Variants of a minibinder against Replication factor A protein 3

The target was Replication factor A protein 3 from Endopterygota.

Target sequence: MAFEERIHVNGSMLRQFAGQNISIILCVEDKAGMNLSASSTDDQRITVLLPESITASKGDWVEVIGRPSGPTAVKAKEVICLKGDNADFDKEAYNMMVQFMNNCKEIYRCG

Starting binder sequence: HNVRLDALAVRLLSDLERAEFGARSADEAFRAVDRATREVRAALAGSPDPAIERDSLLIIRGFRQLVQWEDDR

Computed backbone of the complex, before any changes:
């Protein structure tokens, strides 16, 4: 299984990765045309410019792959509706993982 | 500065990156996640700060969710 290289982030991290290909997990709140309003795993409101219509409904989780277009905005290249049981998604675990992967020594800092 | 925790962090990151980018199948990726879990528990058992073990296992759980989603695609 080969993963496309992308940086996994949460909402608070978006501004750090302007211009880079990122992946963010979002919970759908509303759709208006090609604009998706969503909340991140760390409860940030994120706006996504969709590349095409999606079938996800309010409350569904999606992976958005694209580039940050603002501190709370992403221009999506791809949107993947997460299959399986949405109720089992662990937001705390996701937040810890993205912090570790991008700032690993910060999490294990001992002083 | 804790050299043992720094070494664990480097090893854990390497193991998880290998599972994400180096695994040839979902089964291989899940086995790497299980191995990381055992390594963390062994390395941190009896640690004076049990929150570090808990946080480490939570990180691995987050990564397992990613592997599951990639497998479900």
């Amino acid at each position: 299984m080969a993963f496309e290289e992308r940086i996994h982030v949460n909402g608070s991290m978006l501004r750090q990765f302007a211009g880079q290909n990122i992946s963010i997990i979002l919970c759908v709140e509303d759709k208006a045309g090609m604009n998706l309003s969503a909340s991140s795993t760390d409860d940030q409101r994120i706006t996504v410019l969709l590349p095409e219509s999606i079938t996800a409904s309010k409350g569904d989780w999606v992976e958005v792959i694209g580039r940050p277009s603002g501190p709370t905005a992403v221009k999506a290249k791809e949107v993947i509706c997460l299959k399986g049981d949405n109720a089992d998604f662990d937001k705390e675990a996701y937040n810890m993982m993205v912090q570790f992967m991008n700032n690993c020594k910060e999490i294990y800092r001992c002083g | 500065h804790n050299v043992r925790l720094d070494a664990l962090a480097v090893r854990l990151l390497s193991d998880l990156e290998r599972a994400e980018f180096g695994a040839r199948s979902a089964d291989e990726a899940f086995r790497a996640v299980d191995r990381a879990t055992r390594e963390v528990r062994a390395a941190l058992a009896g640690s004076p700060d049990p929150a570090i073990e808990r946080d480490s296992l939570l990180i691995i759980r987050g990564f397992r969710q990613l592997v599951q989603w990639e497998d479900d695609r």

All structures here were modeled, and every effect on binding is a prediction drawn from them rather than a measurement.

The first variant changed Ser56 to Thr and Phe63 to Glu, both in the binder's third helix. Ser56 had hydrogen-bonded to target Tyr108, and Phe63 had rested on target Met97. Predicted affinity fell sharply, and the binder could not be placed reliably. A carboxylate beside a nonpolar surface was a plausible cause, but the two edits were not separated. The starting design remained the current lead.

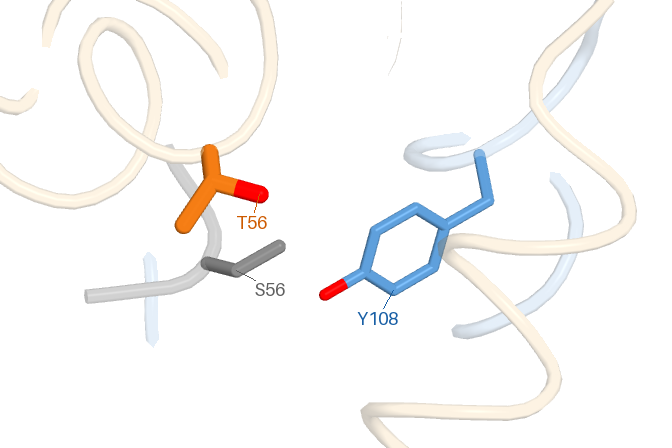
Ser56 to Thr near target Tyr108, overlaid on the earlier pose, with the old side chain gray, the new one orange and target residues blue. These views use one predicted model apiece and draw its polar contacts as dashes; the discussion ignores those that don't recur across predictions.

The next edit was Leu58 to Lys, where the third helix lay against target Glu92, Ala93 and Met96. Predicted affinity was essentially unchanged, and the edit was set aside. Lysine kept those contacts and added salt bridges to target Asp90 and Glu92, which may only have repaid the cost of taking water from the charges.

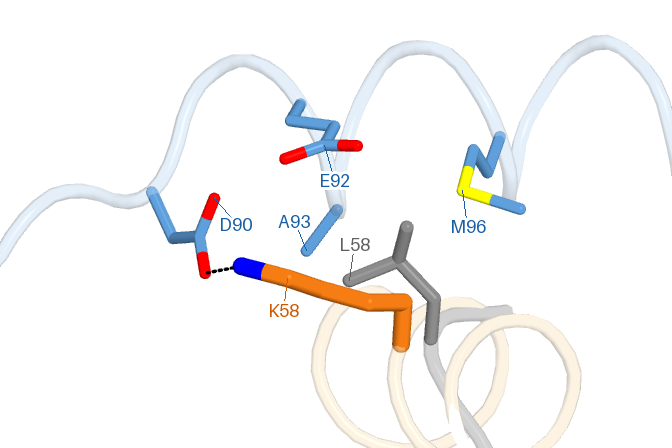
Leu58 to Lys, with target Asp90, Glu92, Ala93 and Met96.

Leu58 to His put a polar ring against the same three target residues. Again predicted affinity held steady. Histidine preserved the packing and hydrogen-bonded to target Asp90, a bond probably worth little more than one to water.

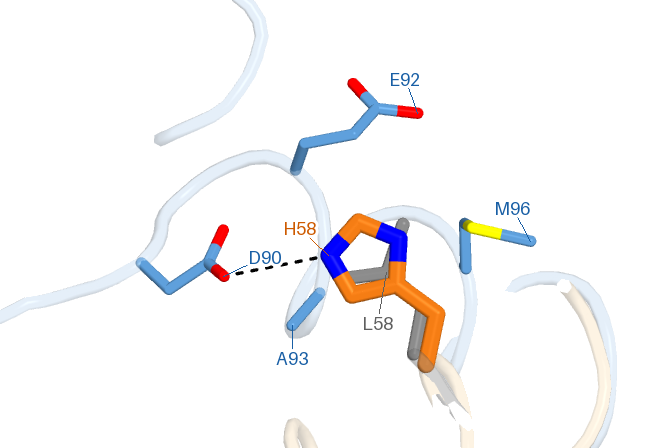
Leu58 to His, with target Asp90, Glu92, Ala93 and Met96.

Leu58 to Val shortened the side chain at this site. Predicted affinity stayed level, so the current lead kept leucine. Valine reached target Ala93 and Met96 but not Glu92, suggesting that the packing shared by all four side chains was enough.

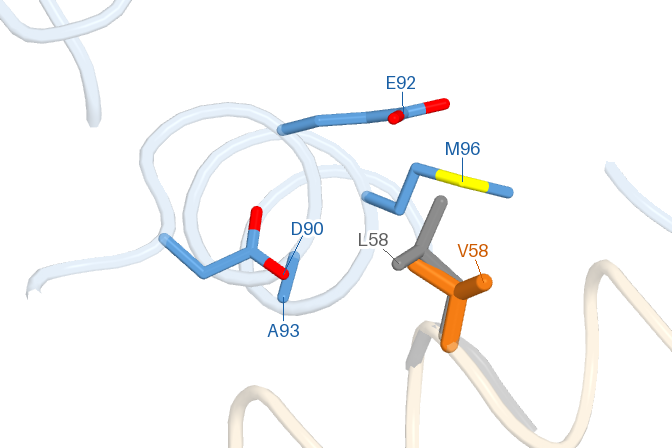
Leu58 to Val, with target Asp90, Glu92, Ala93 and Met96.

Near the end of the third helix, Trp69 to Ile replaced a large ring that touched target Ile25, Leu82 and Phe89. Predicted affinity rose, and this variant became the current lead. Isoleucine retained only the Leu82 contact, but in the binder's first helix Leu13 and Leu16 now met target Met101. The smaller side chain may have let the binder settle better as a whole.

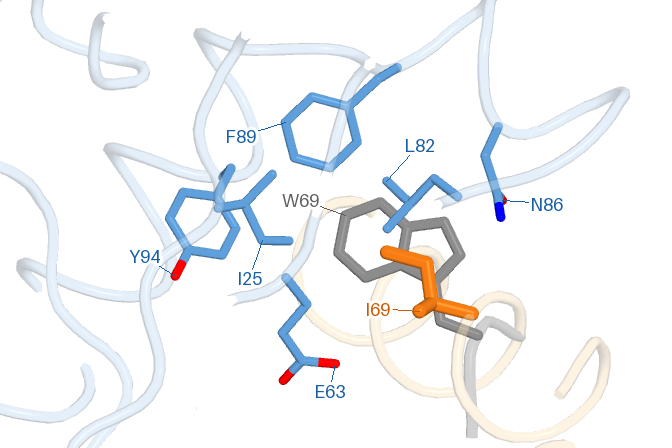
Trp69 to Ile, with target Ile25, Glu63, Leu82, Asn86, Phe89 and Tyr94.

Asp55 to Thr removed a third-helix charge that lay against target Met96. Predicted affinity hardly moved, and aspartate stayed. Threonine made the same contact, which apparently did not depend on charge.

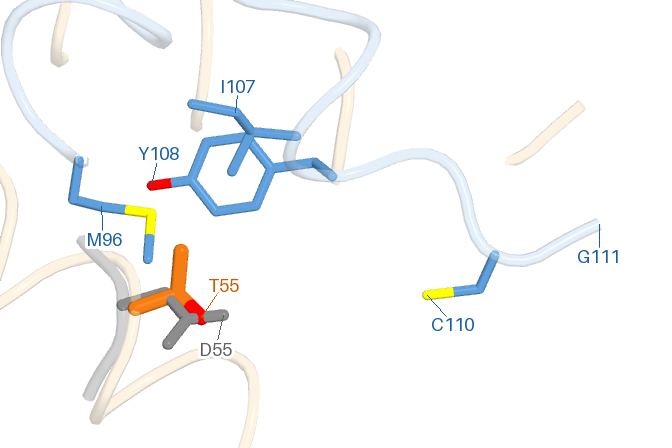
Asp55 to Thr, with target Met96, Ile107, Tyr108 and Cys110.

Another variant combined Ala23 to Arg with Glu70 to Arg. Ala23, in a binder loop, had grazed target Met1. Glu70, in the third helix, had touched target Phe3 and formed a salt bridge with target Arg6, while sitting near the target's like-charged Glu63. Predicted affinity was lower, and neither edit was kept. Arg23 found no stable partner, while Arg70 paired with Glu63, left Phe3 and lay close to Arg6. Trading one repulsion for another while losing packing could explain the decline, though Arg23 may have contributed.

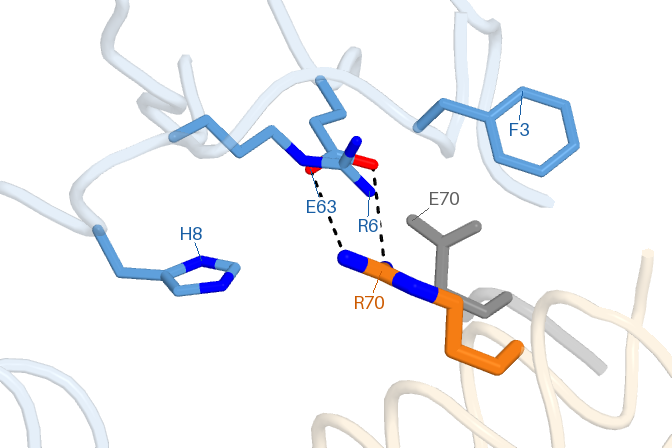
Glu70 to Arg, with target Phe3, Arg6, His8 and Glu63.

Ile59 to Gln altered the middle of the third helix, where isoleucine nestled among target Met96, Met97, Phe100 and Ile107. Predicted affinity fell steeply, and no dependable bound arrangement emerged. A polar amide would probably give up its water in this hydrophobic patch without finding hydrogen bonds in return.

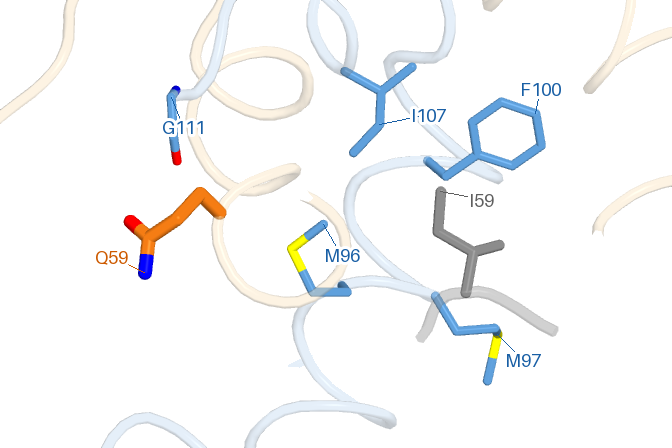
Ile59 to Gln, overlaid on the earlier pose, with target Met96, Met97, Phe100 and Ile107.

Ile59 to Tyr offered the same patch an aromatic ring. Predicted affinity was again far lower, so isoleucine stayed. Tyrosine touched target Met97 and Phe100 but lost Met96 and Ile107, and binder Ala9, Leu12 and Leu16 each lost a contact too. Together, the two variants suggested that this site required a compact shape as well as nonpolar character.

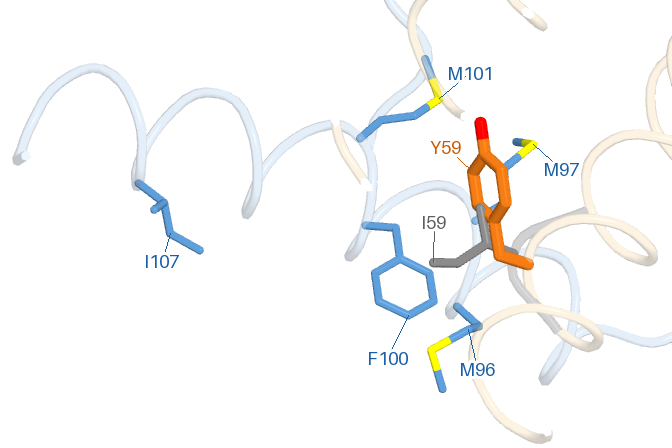
Ile59 to Tyr, with target Met96, Met97, Phe100, Met101 and Ile107.

In the first helix, Ser14 to Arg lengthened a residue that had no lasting contact with the target. Predicted affinity rose greatly, making this the current lead. Arginine hydrogen-bonded to the backbone of target Phe100 and Cys104 and lay along Phe100 and Lys105. The binder also shifted: its Val3 reached target Met96, Gln99 and Cys110, while its Ala9, Leu12 and Leu13 each gave up a contact. Arginine's long reach and its ability to donate hydrogen bonds to backbone carbonyls probably favored the new pose.

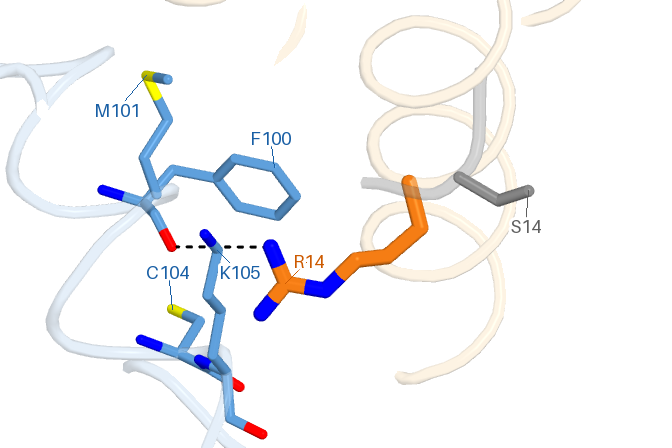
Ser14 to Arg, with target Phe100, Met101, Cys104 and Lys105.

Glu70 to Met followed, at a position that in the shifted pose touched only target Phe3. Predicted affinity was about the same, and glutamate was retained. Methionine also leaned on Phe3, so the charge seemed dispensable in this setting.

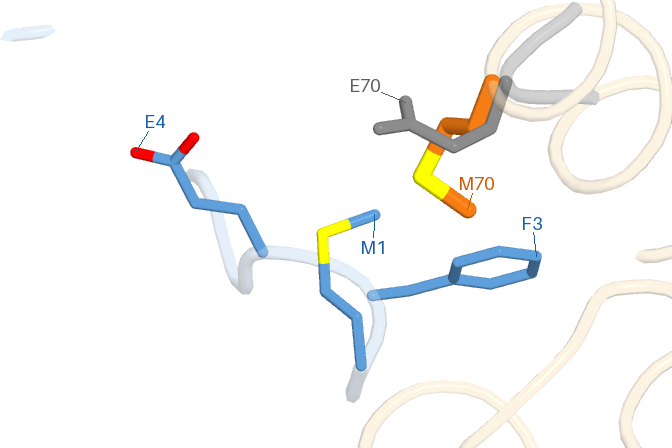
Glu70 to Met, with target Met1, Phe3 and Glu4.

Phe63 to Ile removed a binder ring that by now contacted target Met97, Phe100 and Met101. There was no appreciable change in predicted affinity, and the edit was not adopted. Isoleucine lost Phe100 but held both methionines, suggesting that a nonpolar side chain could serve here without being aromatic.

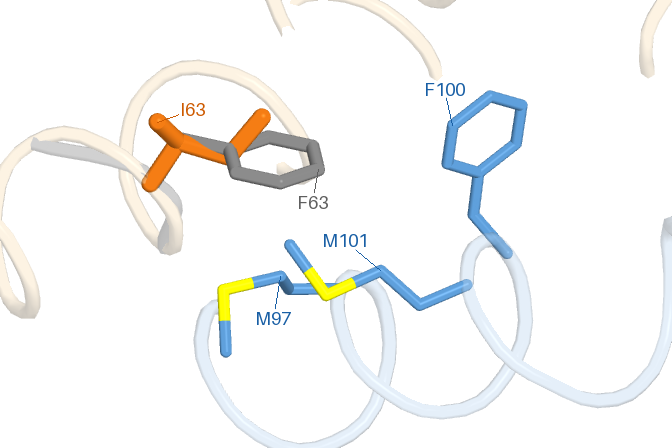
Phe63 to Ile, with target Met97, Phe100 and Met101.

Val10 to Tyr enlarged a first-helix residue that only brushed target Phe100. Predicted affinity fell a long way, and valine stayed. Tyrosine made no consistent contact, and the binder moved, losing its Val3 contacts while its Leu12, Leu13 and Leu16 regained earlier ones. The ring may have been too bulky for the pose adopted with Arg14.

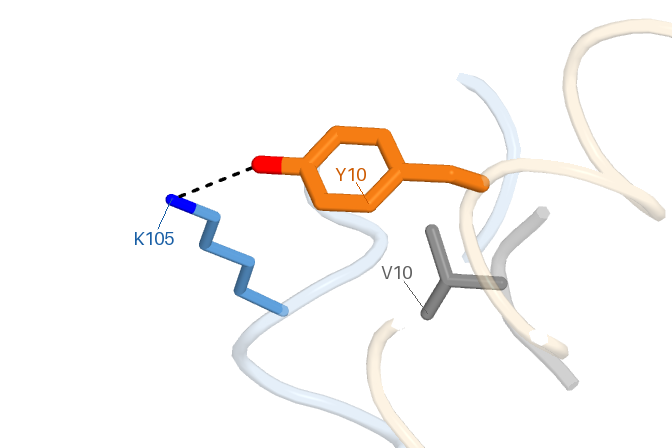
Val10 to Tyr near target Lys105, with the old binder overlaid on the new pose.

Arg14 to Ala cut back the side chain that bonded to the backbone of target Phe100 and Cys104. Predicted affinity was lower, so arginine was kept. Alanine had no steady hold on the target, and the binder shifted, regaining the Ala9, Leu12 and Leu13 contacts seen with serine and releasing Val3. This supported the idea that arginine stabilized the newer pose.

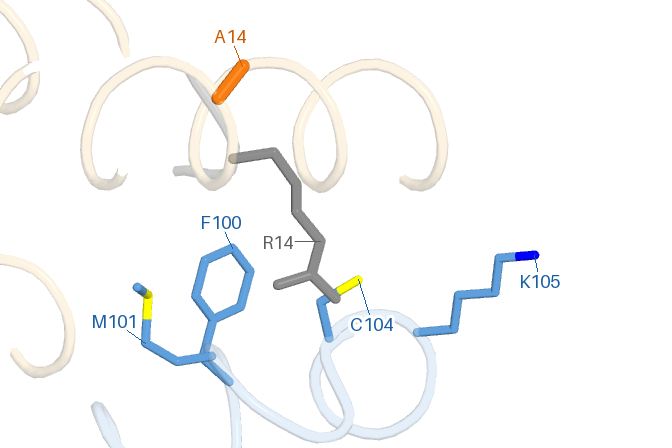
Arg14 to Ala, with target Phe100, Met101, Cys104 and Lys105.

Gly62 to Ser added a small side chain where the third helix passed lightly over target Ala93, Tyr94 and Met97. The result was a large fall in predicted affinity, and glycine remained. Serine pressed on Ala93 and Met97 and hydrogen-bonded to the backbone of Tyr94, but the binder was displaced and its Val3 lost contact. Glycine probably allowed a close approach that was worth more than the added bond.

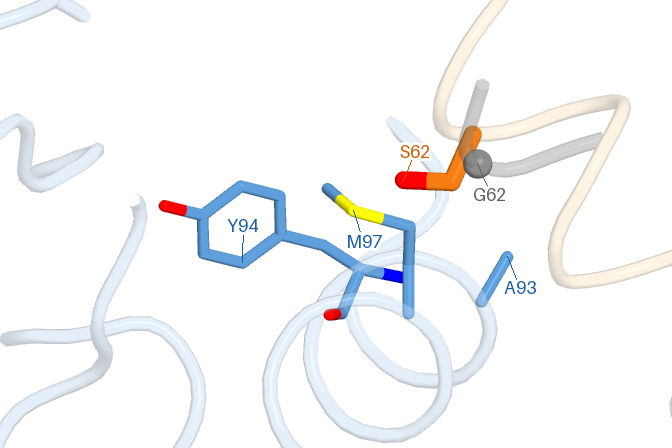
Gly62 to Ser, with target Ala93, Tyr94 and Met97.

The next variant paired Glu20 to Val with Leu58 to Lys. Glu20, in the first helix, had skimmed target Phe3, and Leu58 still lay against target Glu92, Ala93 and Met96. Predicted affinity was higher, and both edits entered the current lead. Val20 remained at the fringe of Phe3, while Lys58 kept leucine's packing and formed salt bridges with target Asp90 and Glu92. Elsewhere, binder Glu17 reached target Met101, and binder Phe21 and Leu66 reached Phe3. Lys58 alone had been neutral, but in an earlier design, and Val20 was never tried alone, so the gain could not be assigned to either.

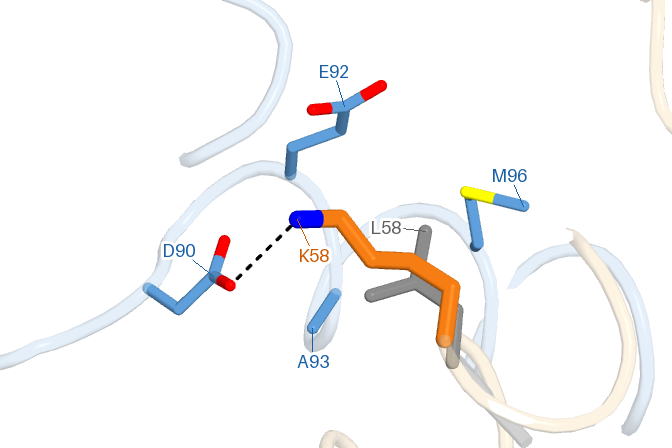
Leu58 to Lys in the paired variant, with target Asp90, Glu92, Ala93 and Met96.

Asp6 to Ser changed a residue in the binder's N-terminal loop that had no regular target partner. Predicted affinity was little altered, and the edit was dropped. Serine came just within reach of target Arg109 and Cys110. Binder Leu5 gained a backbone hydrogen bond to Arg109, but binder Arg4 approached that same positive residue, and the effects may have canceled.

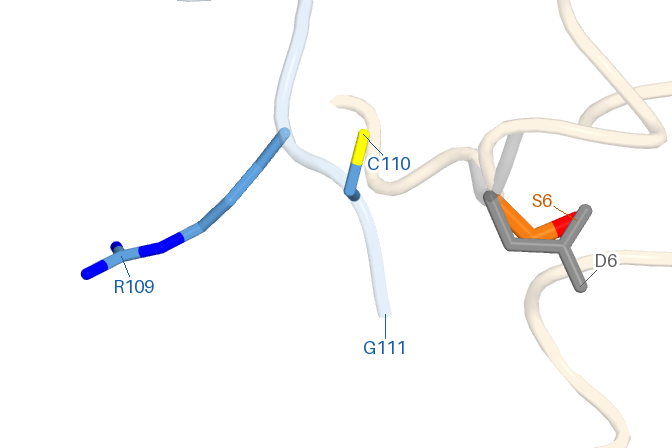
Asp6 to Ser, with target Arg109, Cys110 and Gly111.

Phe21 to Leu trimmed a first-helix side chain that touched target Phe3, His8 and Met101. Predicted affinity remained comparable, and phenylalanine stayed. Leucine lost His8 but kept the two nonpolar partners, which were perhaps the more useful ones.

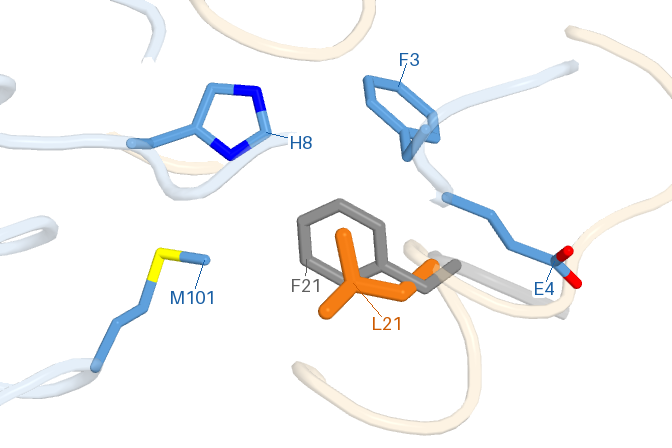
Phe21 to Leu, with target Phe3, Glu4, His8 and Met101.

Asp6 to His placed a ring at the loop position where aspartate had stayed largely clear of the target. Predicted affinity showed no real change, and the current lead stood. Histidine settled against target Tyr108, a gain possibly offset as binder Val3 left target Met96 and binder Leu5 left target Phe100.

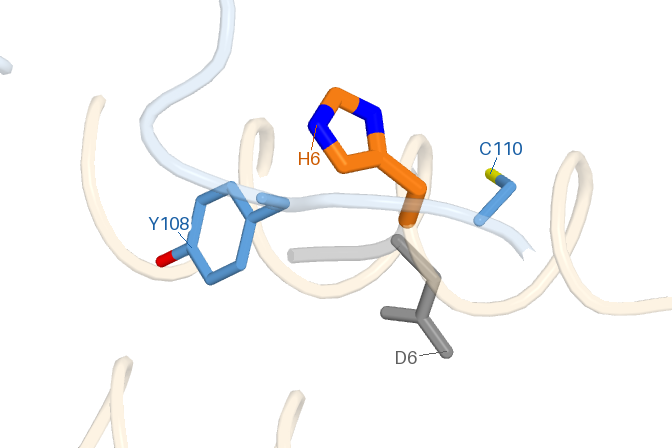
Asp6 to His, with target Tyr108 and Cys110.

The best design overall carried Ser14 to Arg, Glu20 to Val, Leu58 to Lys and Trp69 to Ile. Its predicted affinity was far higher than that of the start, and its interface was modeled with confidence.

Final binder sequence: HNVRLDALAVRLLRDLERAVFGARSADEAFRAVDRATREVRAALAGSPDPAIERDSLKIIRGFRQLVQIEDDR

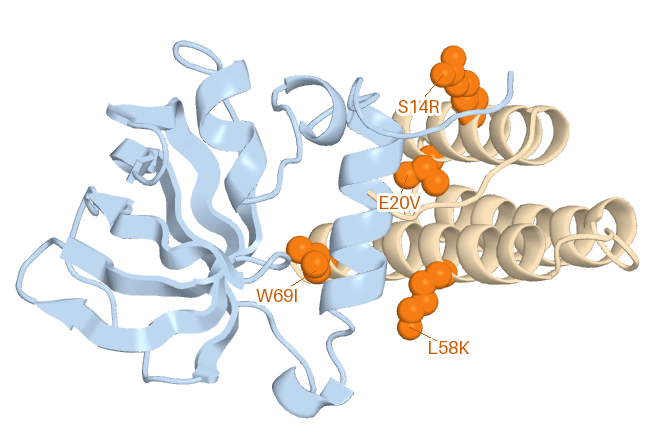
The final complex, with the target pale blue, the binder pale orange and side chains that differ from the start as orange spheres.

Against this target, the predictions favored a binder that covered the hydrophobic surface of target Met96, Met97, Phe100 and Met101 with closely fitted side chains. On the binder's third helix, that meant compact, nonpolar isoleucine at 59, glycine at 62, either phenylalanine or isoleucine at 63, and isoleucine over tryptophan at 69. On the first helix, arginine at 14 was preferred to short side chains, although the final model showed its packing against target Phe100 without the earlier backbone hydrogen bonds. Phenylalanine and leucine both served at 21. Binder Lys58 and Arg61 complemented the acidic patch of target Asp90 and Glu92, but lysine was part of a predicted gain only alongside Val20.

The predictions disfavored a polar or bulky residue at binder position 59, even a side chain as small as serine at 62, and a large ring at 10. Glutamate at 63 and arginine at 70 were also suspect, though each was tested only with a second edit. Positions 6, 55 and 58 tolerated every single edit tried, and new contacts there did not by themselves raise predicted affinity.